User: A tryptophan, with phenylalanine and tyrosine for company, marks a binding site on an IrrE N-terminal-like domain-containing protein from Pseudomonadota. What happens as a 63-residue minibinder against it is edited?

The target: MGYKKLYNFCQNQGLHVRRNIIRDEVLNITGINKVAVMKTSMDVSICRGFYVSAKNKDHPLIQQFGSHLIVLARDENKCWDRFVFTKELMHIFDNPLKSTNSGDAFDRLLTDLTAPHPLEWSPQMVSEVDCFWMALGVLCPENERQELQKKLEAGQIDDYGIALKLKIPKQYVHHLFRRDFGKIIKKLLVPIT

The starting binder: MKIKLTKKNPSPGVSFFIPDIPEDLTPEEYAAEFARRRELAVEEAVRIINSGELGSLSLEEVE

Predicted structure:
């Protein structure tokens, strides 16, 4: 429910929906008072950002700052900053039951199949992949995605040009044009119990 | 100030953006590589927290 509301809101915000507008709508949808954002000297080859839920009351950063927290790498370009922030923000919609053995629902999203029986993904990995696709869905409105796909197929734009227009990292542009993109997003719009 | 993140009780509320995992891995290889890199990210977060850097920063972001 919550992600669907955000998704529908972002479909009407145009091509460059600002990250602060996305954050403010998440706060409105969820009733959360604050998400603190901090930038630090982070080794981006290891990690580009992290999120700490205010529900983790024993975490030292939550004890210190008292709110949901997103920590970003300092001195990232705008595309990385925008995408990493948005992806970490999507964790506010995380289902608490994903910390149990209920990861098979997301395996179906990843494989476009029933969940692979010999593989069990951790709740953390399922959450990360969910949030990755959720971020793409809100940062690229569907009508704009279809127009960009036409230009890409006509050779009128490339992945670099699309990355600049969307303000997302170039290496993630190709995910927007996977044949199953619409099916992946559709599954994210259905509430998971 | 010293804030200690303990690896013995990893918080389910800490999520990391793990970059650059090869996309041509099998699902099993991807999961293993993600787990390995996540442990490195936990170490990086512990380093950042213990450095005191976050405790000394002014908040320049949205409220």
């Amino acid at each position: 429910m919550g992600y669907k509301k955000l998704y529908n809101f972002c479909q009407n915000q145009g091509l460059h929906v600002r990250r602060n507008i996305i954050r403010d709508e998440v706060l409105n949808i969820t009733g959360i008072n604050k998400v603190a954002v901090m930038k630090t000297s982070m080794d981006v080859s290891i990690c580009r950002g992290f999120y700490v839920s205010a529900k983790n009351k024993d975490h030292p950063l939550i004890q210190q700052f008292g709110s949901h927290l997103i920590v970003l790498a300092r001195d990232e370009n705008k595309c990385w900053d925008r995408f990493v922030f948005t992806k970490e923000l999507m964790h506010i919609f995380d289902n608490p039951l994903k910390s149990t053995n209920s990861g098979d629902a997301f395996d179906r999203l990843l494989t476009d199949l029933t969940a692979p029986h010999p593989l069990e993904w951790s709740p953390q990995m399922v959450s990360e992949v969910d949030c990755f696709w959720m971020a793409l869905g809100v940062l690229c409105p569907e009508n704009e995605r279809q127009e960009l796909q036409k230009k890409l197929e006509a050779g009128q734009i490339d992945d670099y040009g699309i990355a600049l227009k969307l303000k997302i990292p170039k290496q993630y542009v190709h995910h927007l044009f996977r044949r199953d993109f619409g099916k992946i997003i559709k599954k994210l719009l259905v509430p998971i119990t | 100030m010293k804030i200690k993140l303990t690896k013995k009780n990893p918080s389910p509320g800490v999520s990391f953006f793990i970059p650059d995992i090869p996309e041509d891995l099998t699902p099993e290889e991807y999961a293993a590589e993600f787990a390995r890199r996540r442990e490195l990210a936990v170490e990086e977060a512990v380093r950042i927290i213990n450095s005191g850097e976050l405790g000394s920063l002014s908040l320049e972001e949205v409220e």

Model: All the structures and outcomes here are computed, and none is measured. Each round changes the current lead and is compared with it.

User: What comes of changing the binder's Phe16 to Leu, Phe34 to Met, Ile48 to Leu and Leu54 to Lys together?

Model: The variant ranks far lower and cannot be placed reliably on the target. Originally, Phe16 rests on the target's Cys47 and Phe50, Phe34 on Gln124, Met125 and Glu128, Ile48 on Thr40 and Met42, and Leu54 on Met38, Thr40 and Leu61. Disturbing so much hydrophobic packing may be the cause, but no swap can be singled out.

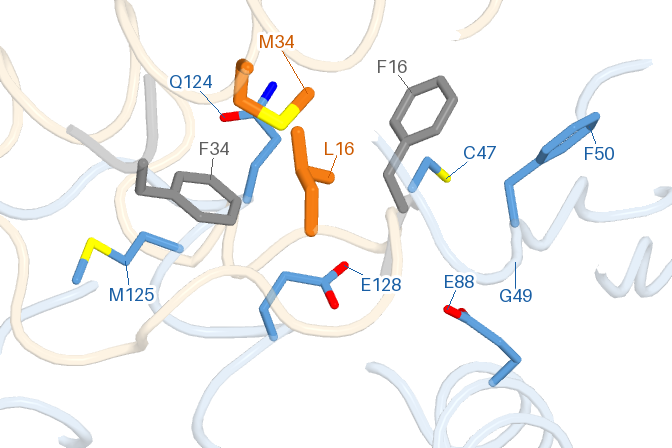
Phe16 to Leu and Phe34 to Met, overlaid on the earlier pose near the target's Cys47, Phe50 and Met125, with old side chains gray, new ones orange and target residues blue. These views use one predicted model apiece and draw its polar contacts as dashes; the text counts only contacts that most of the models share.

User: And Lys4 to Gly?

Model: It ranks about level, so the starting design stays. Neither residue keeps a lasting hold on the target from this loop.

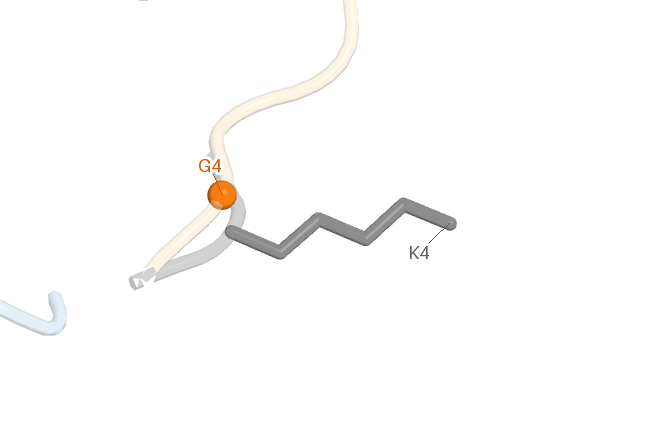
Lys4 to Gly, with no target residue near enough to draw.

User: What about Ser11 to His?

Model: The ranking is essentially unchanged, and the swap is dropped. Serine, in the first helix, hydrogen-bonds to the target's Asn56, while histidine finds no regular partner. That bond appears dispensable.

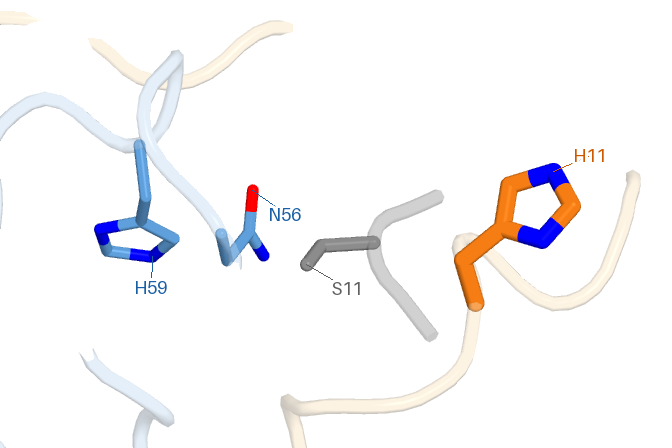
Ser11 to His beside the target's Asn56 and His59.

User: How does Leu59 to Glu fare?

Model: It scores above the starting design and becomes the current lead. This loop position trades packing against the target's Met38 for a salt bridge with Lys34, so pairing opposite charges plausibly serves it better.

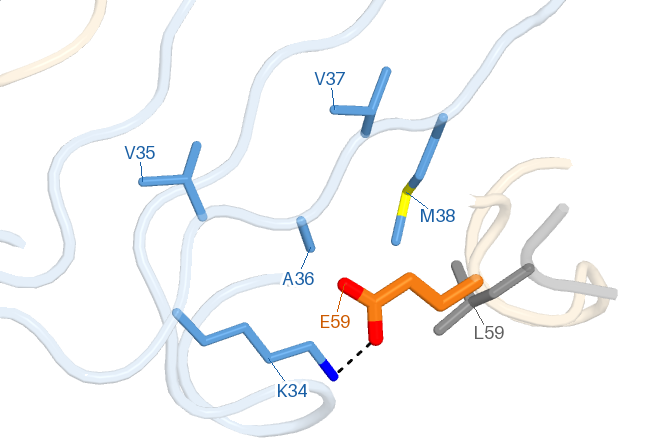
Leu59 to Glu near the target's Lys34 and Met38.

User: Arg47 to Phe?

Model: That ranks lower. Arginine, in the second helix, only grazes the target's Ser41 and Met42, and phenylalanine makes no persistent contact. So small a difference leaves the drop unexplained.

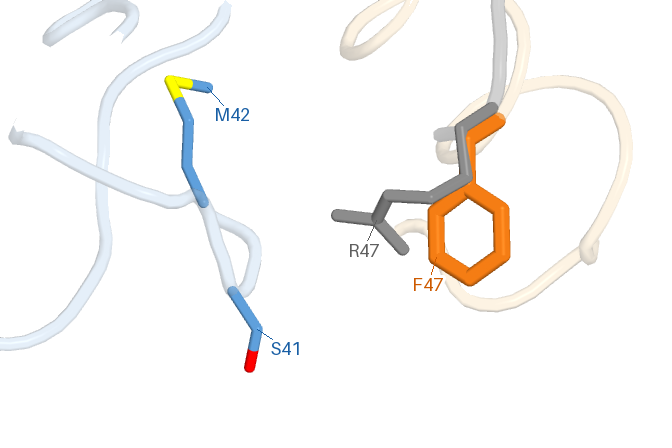
Arg47 to Phe near the target's Ser41 and Met42.

User: What does Ala45 to Arg do?

Model: It scores below the current lead. Both residues lie against the target's Phe50, but the binder's Ser15 no longer packs against the target's Tyr51. A long, charged side chain may fit this hydrophobic spot less comfortably than a methyl group.

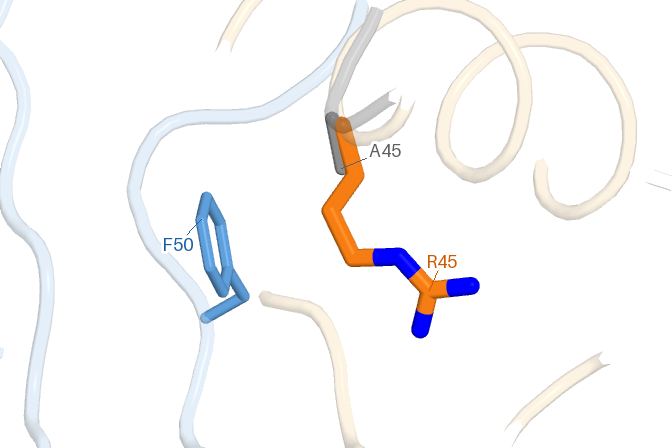
Ala45 to Arg against the target's Phe50.

User: And Tyr30 to Glu?

Model: The design ranks lower. Tyrosine leans from the second helix onto the target's Met125, whereas glutamate merely brushes Met125 and Trp121. The binder shifts, and its Ser15 loses backbone pairing with the target's Tyr51. The ring probably helps position the helix.

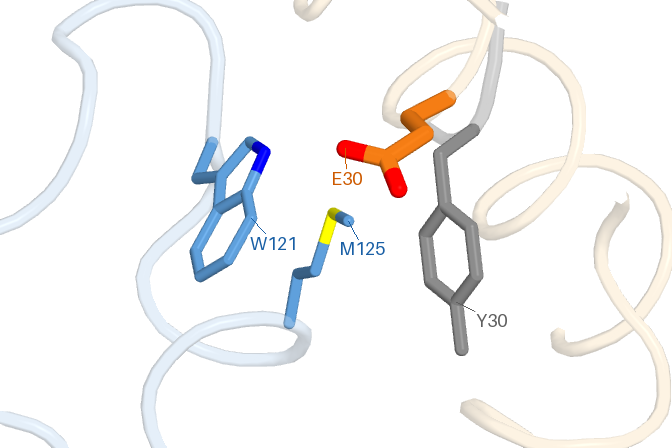
Tyr30 to Glu near the target's Trp121 and Met125.

User: What happens with Glu23 to Ala?

Model: The result scores below the current lead. This loop glutamate hydrogen-bonds to the target's His174 and His175. Alanine's side chain cannot accept such bonds, which likely accounts for the decline.

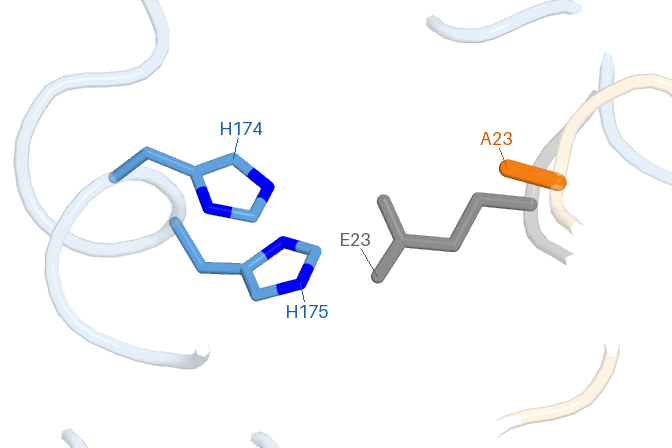
Glu23 to Ala beside the target's His174 and His175.

User: How about Leu54 to Gln?

Model: It ranks lower. In the current lead, this loop leucine nestles against the target's Thr40, Leu61 and Val71, while glutamine only skims Met38. Nearby binder residues gain backbone bonds to the target's Val37 and Lys39, but these apparently cannot replace the hydrophobic packing.

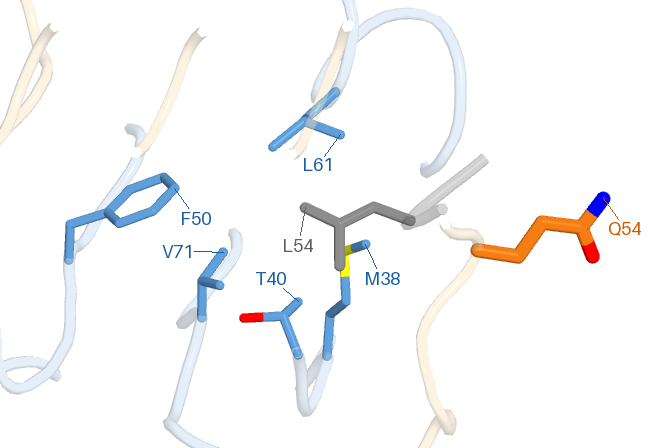
Leu54 to Gln among the target's Met38, Thr40, Leu61 and Val71.

User: Ile49 to Phe?

Model: This scores below the current lead. Isoleucine touches the target's Leu61, and the ring reaches Phe50 and His59 as well. However, the binder's Leu54 comes away from the target's Thr40, so the added bulk may disturb its neighbours.

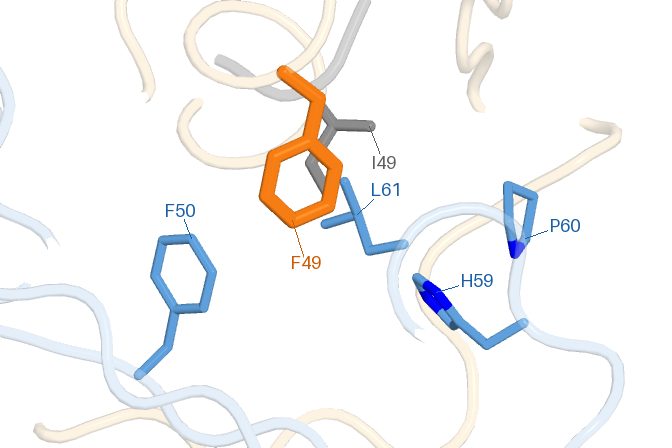
Ile49 to Phe near the target's Phe50, His59 and Leu61.

User: Where does Ala41 to Ile land?

Model: Far lower in the ranking. Alanine sits against the target's Cys47, and isoleucine also meets Ile46. The binder moves, its Phe16 leaves the target's Phe50, and its Phe17 loses backbone pairing with the target's Arg48. The branched side chain seems to act as a wedge under the helix.

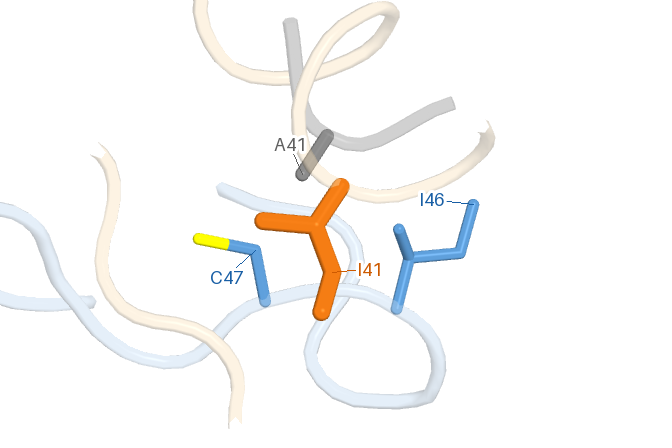
Ala41 to Ile against the target's Ile46 and Cys47.

User: What about Gly13 to Asn, Glu28 to Arg, Arg38 to Gln and Glu44 to Phe together?

Model: The combination scores far below the current lead. Asn13 retains glycine's backbone bond to the target's Ser53 and adds packing there and on Asn56. Arg28 removes a like-charge pairing with the target's Glu120 but hardly reaches it, and position 38 remains at the fringe of Gln124. Phe44 exchanges a hydrogen bond to the target's Asp43 backbone for packing on Met42, which the binder's Ile48 loses. These contacts reveal no clear culprit.

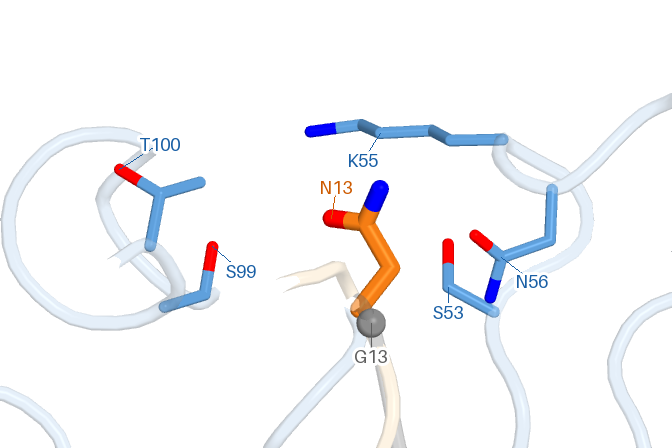
Gly13 to Asn near the target's Ser53, Lys55 and Asn56.

User: And Phe17 to Tyr?

Model: It ranks far lower. Both rings project from the binder's strand into the pocket formed by the target's Trp80, Phe83, Val84, Lys87 and Tyr172. Tyrosine adds a hydrogen bond to Tyr172, while the binder's Phe16 loses a backbone bond to the target's Lys87. The contacts change too little to explain the fall, though burying a hydroxyl may be costly.

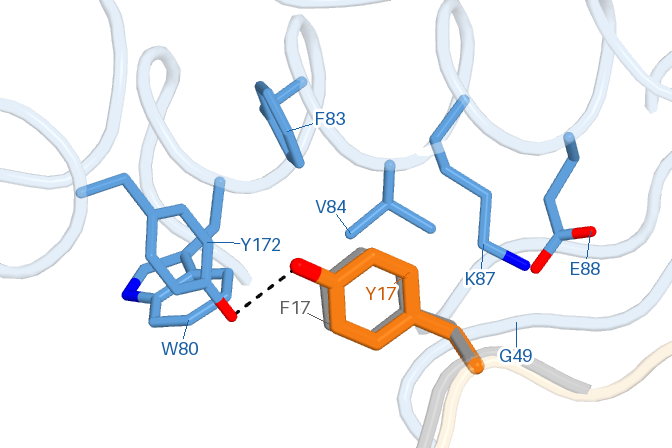
Phe17 to Tyr among the target's Trp80, Phe83, Val84 and Tyr172.

User: What does Phe34 to Gly bring?

Model: It scores below the current lead. The ring covers the target's Gln124, Met125 and Glu128, while glycine scarcely reaches Met125. The binder's Phe17 also loses backbone pairing with the target's Arg48. Both lost packing and glycine's tendency to loosen helices could contribute.

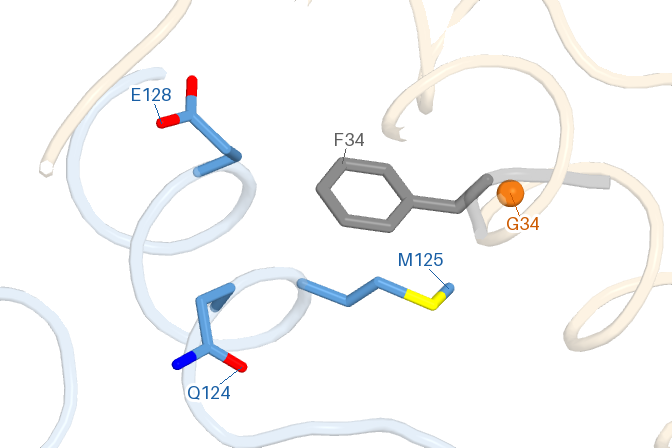
Phe34 to Gly near the target's Gln124, Met125 and Glu128.

User: And Pro10 to Met, Val14 to Thr, Glu60 to Ile and Glu63 to Gln together?

Model: This set ranks higher and becomes the current lead. Where proline had no stable contact, Met10 packs against the target's Phe50 and Leu61 and makes a backbone bond to His59. Thr14 keeps valine's contact with the target's Val52, adding Phe50 and a hydrogen bond to His59. Ile60 settles on the target's Val37, which glutamate only grazed, and on Met38. Gln63 gives up a salt bridge to the target's Arg18 and packing on Arg19. Broader hydrophobic coverage may explain the gain, but the credit cannot be divided.

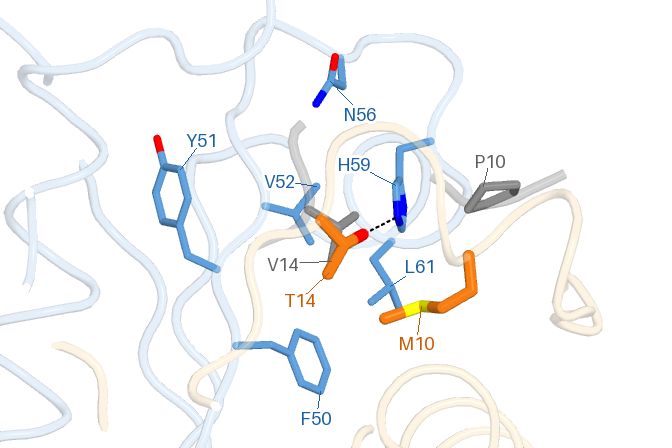
Val14 to Thr and Pro10 to Met near the target's Phe50, Val52, His59 and Leu61.

User: Which design is best overall?

Model: That one, which carries those four swaps plus Leu59 to Glu. It ranks higher than the start and has a confidently predicted interface, although the binder's Glu61, rather than Glu59, now pairs with the target's Lys34.

Its sequence: MKIKLTKKNMSPGTSFFIPDIPEDLTPEEYAAEFARRRELAVEEAVRIINSGELGSLSEIEVQ

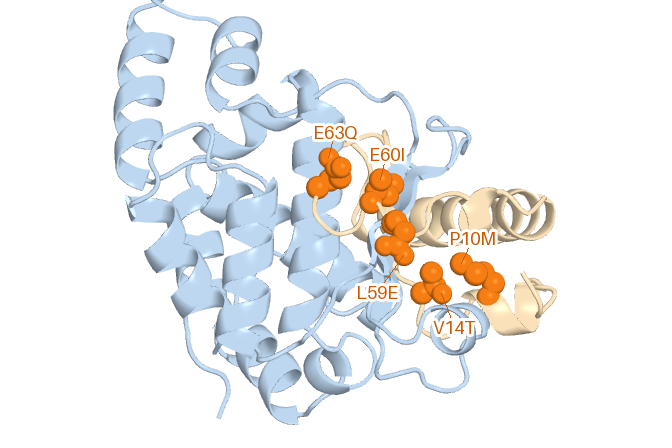
The final complex, with the target pale blue, the binder pale orange and side chains that differ from the start as orange spheres.

User: So what does this target want from a binder?

Model: The predictions favor a strand at binder positions 15 to 17 paired with the target's Arg48, Gly49 and Tyr51, placing phenylalanine rather than tyrosine at 17 in the Trp80 pocket. Along the second helix, they favor aromatics at 30 and 34 over the target's Met125, alanines at 41 and 45 facing its Cys47 and Phe50, and isoleucine over phenylalanine at 49. In the loops, they prefer Leu54 on the target's hydrophobic surface, Glu23 at its histidine pair and an acidic residue near its Lys34. Met10, Thr14, Ile60 and Gln63 are supported only as a group. The changes to avoid are extra bulk where the helix sits close, loss of the aromatic rings, and polar groups at the hydrophobic anchors.